The site on this YopX protein domain-containing protein posed a problem of mixed chemistry. Acidic side chains lay alongside exposed tryptophans, a nonpolar patch and glycine-rich loops, so a small helical binder had to accommodate charge, oily surface and bare backbone at once. All structures and effects described here were computed rather than measured.

Target sequence: MQAGKYYVGDLCYVLNDRWDEVCDLIIVDHKCLDGEFELKDGTRFAIYGTKWGDGVYRDQHGNGYPVDSGSIGCVLVEDITEGELDDGLGNIFDFKESFTTDSDDGIIQIGDVEIDTRGESDDEEDYDEYFDEEE

Starting binder: PKYPRSLFGRAKEIAREGIKEGLTVDEIIEEFRRYARESGIIDSEKVLLLFILRARQVVEEMLAQQ

The predicted pose of the binder on its target:
């Protein structure tokens, strides 16, 4: 992935307007693929399934990543349609150099950000922090 | 959210119950597919298929933990 400012988290919140195209790219032969992809408009993204689907997962710094689509990925903030970034529940990172993405048994690596999805973390308390109706 | 927070939770609940009753992965996923379609929350067949495929992976992992 090229250097830049990225949203890291569940992409269903920030690519909702293009989510059918994401599905077209990642569903092949009745399988859901992980990896790096490119939309028709040139937007690149990475996407990886979590070990346990939905939940709130944590990176090595303690940042939270709420997941509703069973996946975590990254996309350039500048490629997110105006207004959709506000729906994003993930985190923003500025990667100064090009970086790689990967997943191994539910450990998702996005550059130097490591998100461990092997532990089920769908405690009600974690969800309450992210799903405030007043926001 | 665009995805209801409880939809994956329902898939896991169906799986836990089905595993206790000896249901196959296919039987568990078919029950979940019916629930998701009848809910009307996902009105794109592509998005529904993606959700089903990810739920299947989770159900298979739950069986591997047995």
């Amino acid at each position: 992935m090229q250097a830049g400012k990225y949203y890291v988290g569940d992409l269903c919140y920030v690519l909702n307007d293009r989510w059918d195209e994401v599905c077209d790219l990642i569903i092949v032969d009745h399988k859901c693929l992980d990896g790096e992809f490119e939309l028709k408009d040139g937007t690149r993204f990475a996407i990886y399934g979590t070990k346990w689907g939905d939940g709130v997962y944590r990176d090595q710094h303690g940042n939270g990543y709420p997941v509703d689509s069973g996946s975590i990925g990254c996309v350039l903030v500048e490629d997110i349609t105006e207004g959709e970034l506000d729906d994003g529940l993930g985190n923003i990172f500025d990667f100064k150099e090009s970086f790689t993405t990967d997943s191994d048994d539910g450990i998702i690596q996005i550059g130097d950000v490591e998100i461990d999805t092997r532990g089920e973390s769908d405690d009600e308390e974690d969800y309450d922090e992210y799903f405030d109706e007043e926001e | 959210p665009k995805y209801p927070r409880s939809l994956f939770g329902r898939a896991k609940e169906i799986a836990r119950e089905g595993i206790k009753e000896g249901l196959t992965v296919d039987e568990i996923i078919e029950e979940f597919r019916r629930y998701a379609r009848e809910s009307g929350i996902i009105d794109s067949e592509k998005v529904l298929l993606l959700f089903i495929l990810r739920a299947r992976q989770v159900v298979e992992e739950m069986l591997a933990q047995q």

The binder's opening loop and first helix faced the target's loops, while its third helix ran past target residues W19, I27 and W52.

## Step 1: F8L

In the F8L variant, predicted binding was stronger than at the start. Phenylalanine in the first helix had rested against target G53, D54 and G70. Leucine gave up G70 but gained a backbone hydrogen bond to D54, and binder S6 and R54 formed new bonds to target D68 and S69. The smaller side chain may have let the backbones settle closer. This became the working design.

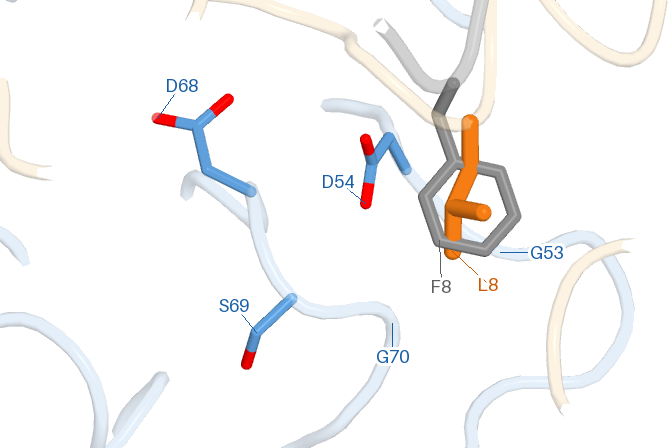
F8L beside target G53, D54 and G70, with the old side chain gray, the new one orange and target residues blue. Each close-up shows one of several predicted models, with close polar atoms joined by dashes; the discussion ignores those that don't recur across predictions.

## Step 2: K46Y

The calculation for K46Y suggested poorer binding. This third-helix lysine had formed a salt bridge with target D24. Tyrosine offered a hydrogen bond instead, probably an inadequate substitute for positive charge beside a carboxylate. Lysine stayed.

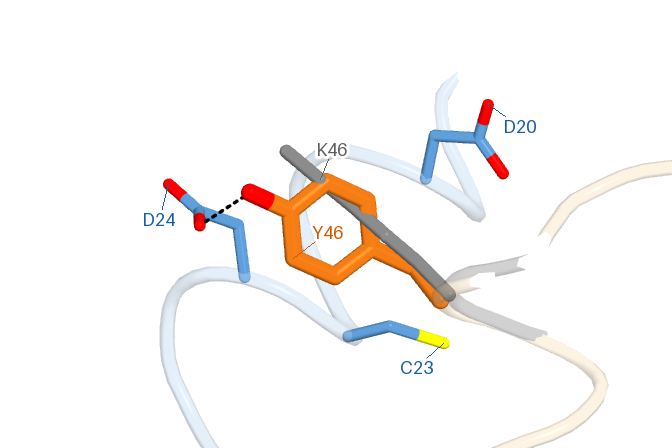
K46Y near target D20, C23 and D24.

## Step 3: L50M

L50M counted as a predicted gain for binding. Both side chains lay against target W19 and C23, so the contacts did not explain the difference, although flexible methionine may have fitted this nonpolar surface better. The change was kept.

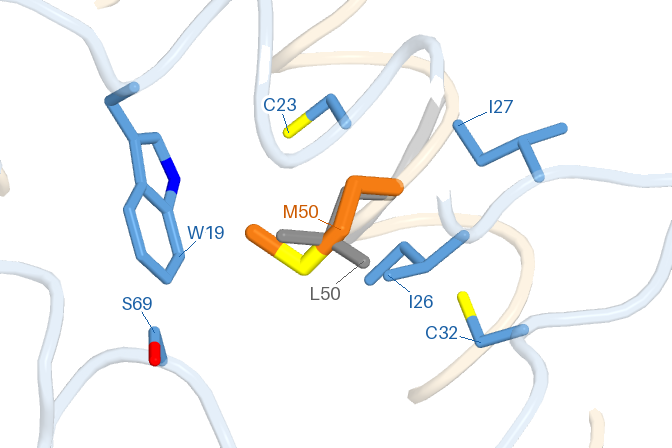
L50M with target W19, C23 and their neighbors.

## Step 4: L8A

Following L8A, the target was expected to be bound far less well than by the working design. Alanine still touched target D54 but lost G53 and the backbone hydrogen bond, and binder K12 lost its bond to the backbone of target W52. A methyl group seemed too small to seat the helix on this loop. Leucine remained.

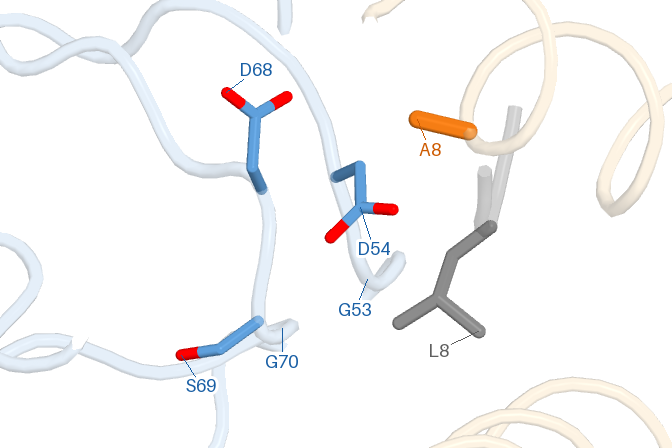
L8A beside target G53 and D54.

## Step 5: L8Q+L49N

In the L8Q+L49N variant, modelled binding was much weaker. Glutamine preserved the backbone bond to target D54 but lost G53, while asparagine in the third helix only grazed target I27, where leucine had packed. Both changes replaced hydrocarbon with a polar amide, and either could have been responsible. Neither was retained.

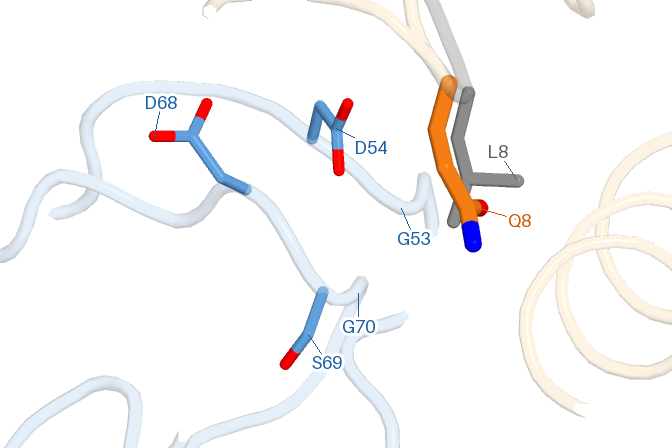
L8Q near target G53 and D54.

## Step 6: V47Y+M62R

The calculation for V47Y+M62R pointed to far poorer binding. Tyrosine added target C12 to valine's contact with W19, and arginine lay against target W52 as methionine had. Elsewhere, binder L8 and K12 lost backbone-mediated bonds to target D54. Added bulk or charge may have disturbed the fit, but the two effects could not be separated. The pair was discarded.

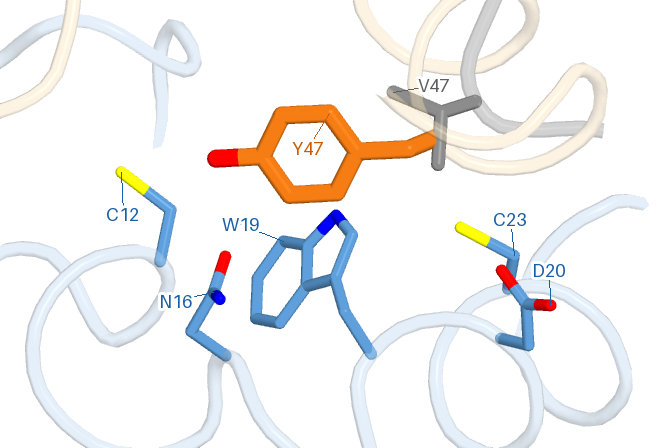
V47Y near target C12 and W19.

## Step 7: R5K+L53D

R5K+L53D made essentially no difference to predicted binding. In the opening loop, lysine lost arginine's packing against target Y127 and F131. In the third helix, aspartate gave up target I27 and H30 but bonded to the backbone of C32, while binder L49 and M50 picked up H30 and I27, respectively. Gains may have offset losses, and the working design stood.

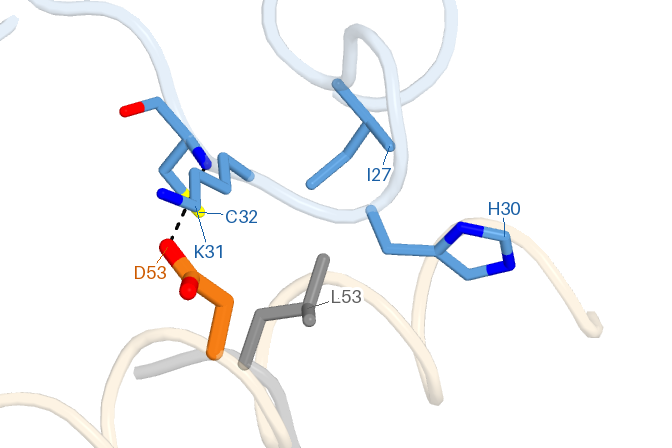
L53D among target I27, H30, K31 and C32.

## Step 8: L8K

Following L8K, binding was expected to be far worse. Lysine might have seemed a natural partner for target D54, yet it scarcely reached that residue and lost G53. The binder shifted position, and its K12 lost bonds to the backbones of target W52 and D54. The spot apparently called for nonpolar fit more than complementary charge, so leucine stayed.

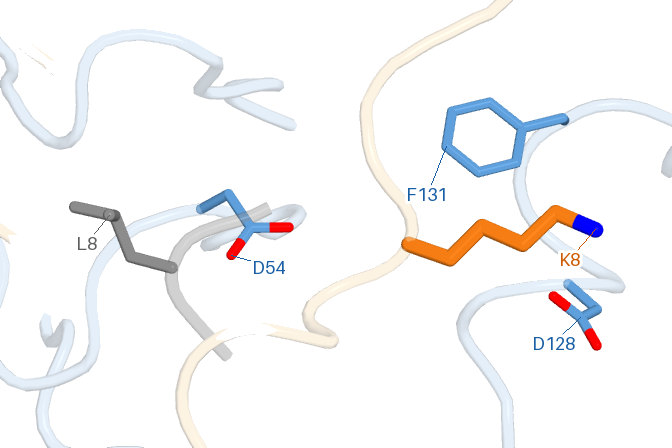
L8K near target D54, D128 and F131, with the old binder laid onto the new pose.

## Step 9: S6N

In the S6N variant, predicted binding was stronger than in the working design. Like serine, asparagine in the opening loop made a backbone hydrogen bond to target D68 and rested against Y127. The contacts offered no explanation for the gain. N6 was carried forward.

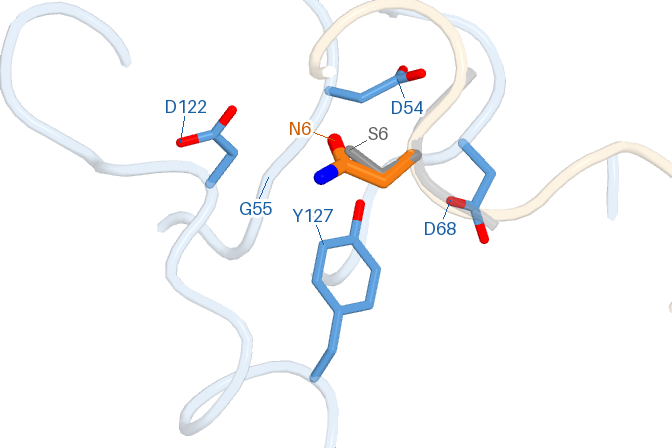
S6N near target D68 and Y127.

## Step 10: Y3F+K12R

The calculation for Y3F+K12R suggested better binding. Phenylalanine kept tyrosine's contacts with target C12 and W19 and added S69. Lysine had bonded to the backbone of target W52 and paired with D122; arginine did both, added a salt bridge to E120, and reached the backbones of D54 and S121.

Arginine's guanidinium group can donate hydrogen bonds in several directions, which plausibly suited this cluster of carbonyls and carboxylates. Neither change was tested alone, so they shared the credit, and both entered the working design.

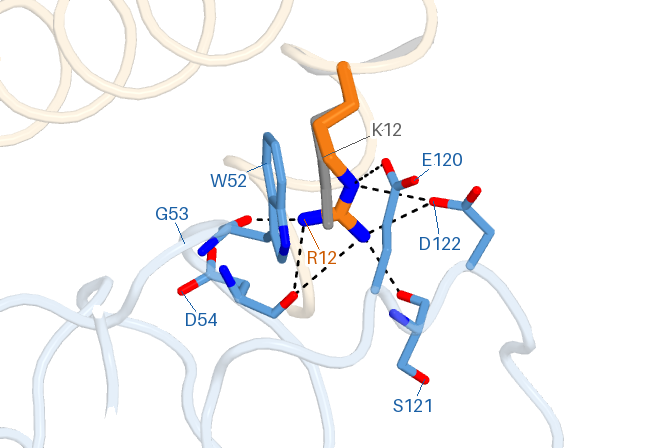
K12R among target W52, D54, E120, S121 and D122.

## Step 11: R5L+R12L

R5L+R12L amounted to a predicted loss for binding. L5 lost target F131 and only brushed Y127, while L12 surrendered all of arginine's hydrogen bonds and salt bridges. Losing that polar network was the likelier cause, though the paired changes left this unproven. Both arginines stayed.

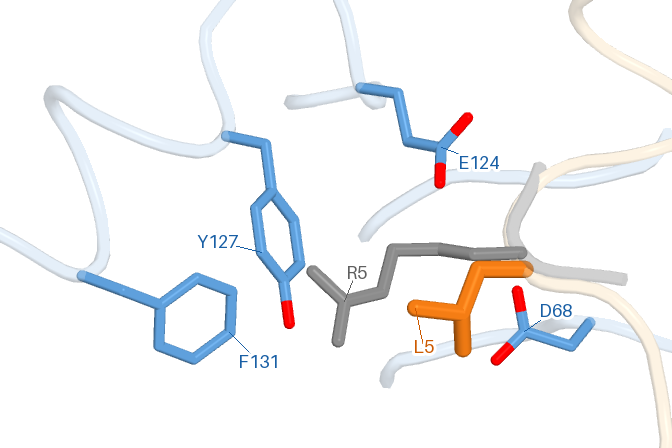
R5L near target D68, Y127 and F131.

## Step 12: E61H

Following E61H, the target was expected to be bound about as well as before. Glutamate, late in the third helix, had paired with target K51 but also sat near the like charge of D105. Histidine removed both interactions, perhaps an even trade, and kept the packing against K51 and W52. It was not adopted.

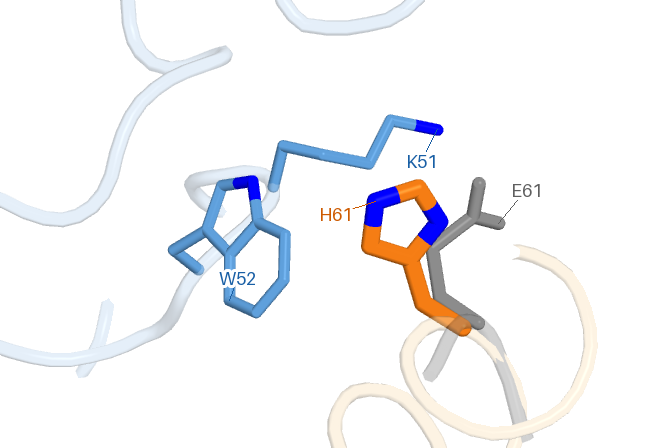
E61H beside target K51 and W52.

## Step 13: F51H+E61H

In the F51H+E61H variant, modelled binding roughly matched the working design. H61 behaved as before, while H51 exchanged phenylalanine's packing on target D68 and S69 for a hydrogen bond to the D68 backbone. Since E61H alone had been neutral, position 51 appeared to accept either ring. Neither change was kept.

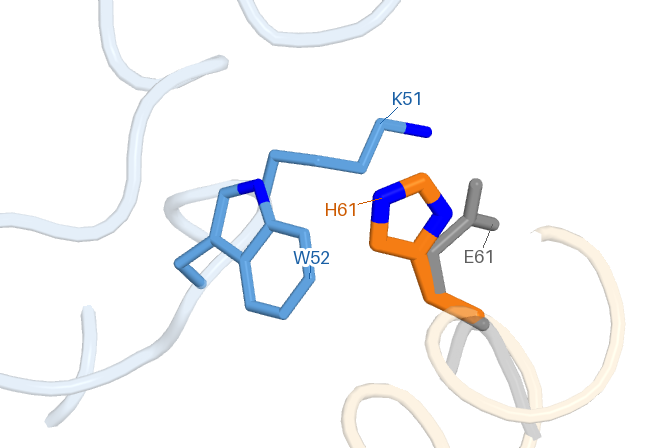
E61H, from the paired variant, beside target K51 and W52.

## Step 14: L49F

The calculation for L49F suggested unchanged binding. Phenylalanine retained leucine's contact with target I27 and extended to H30, but the extra surface brought no evident benefit. Leucine remained.

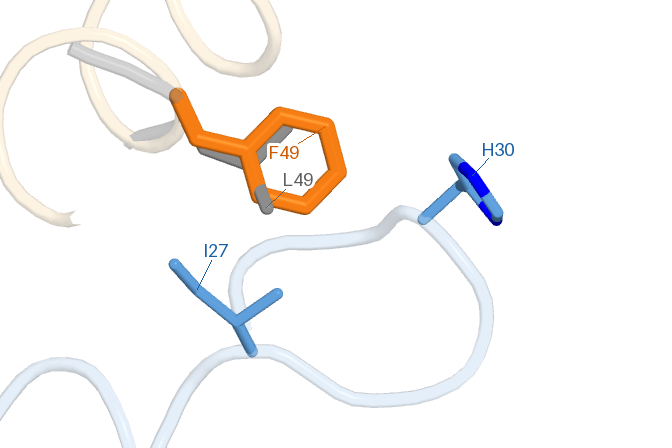
L49F beside target I27 and H30.

## Step 15: E61N

E61N was neutral for predicted binding. Asparagine replaced the salt bridge to target K51 with a bond to its backbone, relieved the repulsion from D105 and still lay against W52. As with histidine, the charge seemed dispensable, but glutamate stayed.

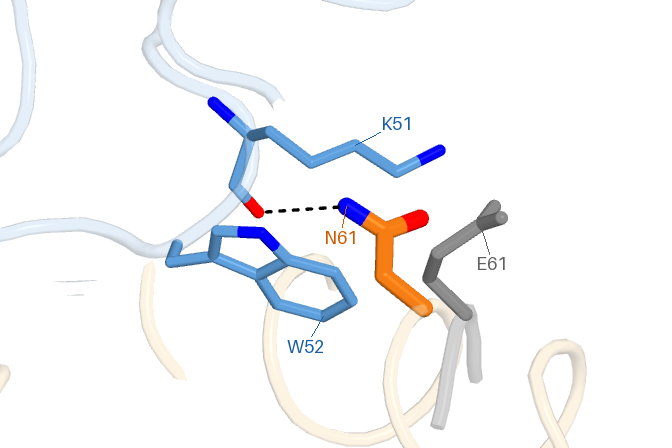
E61N beside target K51 and W52.

## Step 16: R5I

Following R5I, binding was expected to stay about level. Isoleucine packed against target Y127 and F131 as arginine had, implying that these rings did not require a cation. The working design was unchanged.

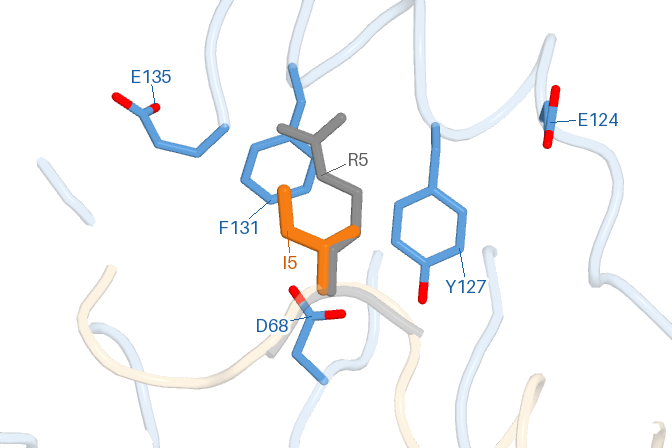
R5I near target Y127 and F131.

## The resulting design

The best design carried Y3F+S6N+F8L+K12R+L50M. Its predicted binding was far better than that of the starting binder, and its interface was modelled with confidence.

Final binder: PKFPRNLLGRAREIAREGIKEGLTVDEIIEEFRRYARESGIIDSEKVLLMFILRARQVVEEMLAQQ

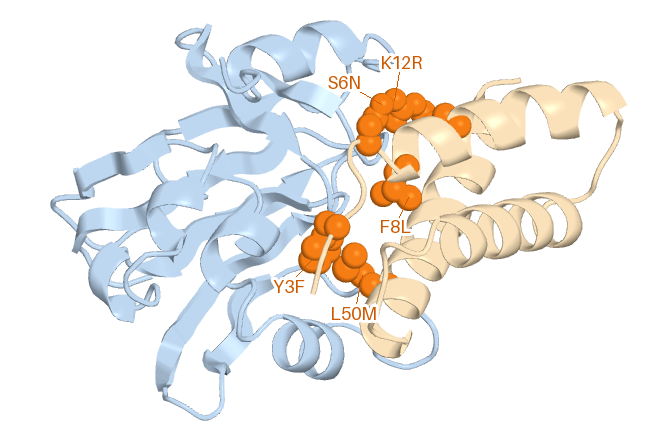
The final complex, with the target pale blue, the binder pale orange and side chains that differ from the start as orange spheres.

The predictions favored a medium-sized nonpolar side chain at binder position 8, against target G53 and D54. Leucine outperformed phenylalanine, while alanine and lysine were very costly. Around this anchor they favored positive charge facing acids: R12 toward target E120 and D122, although its benefit was seen only together with F3, and K46 toward target D24. M50 and F3 covered the nonpolar surface around target W19, and asparagine was preferred to serine at position 6.

Binder positions 5, 49, 51 and 61 tolerated some substitutions without gain. The changes to avoid were shrinking or charging position 8, trading the K46 salt bridge for tyrosine's hydrogen bond, and the combinations L8Q+L49N, V47Y+M62R and R5L+R12L.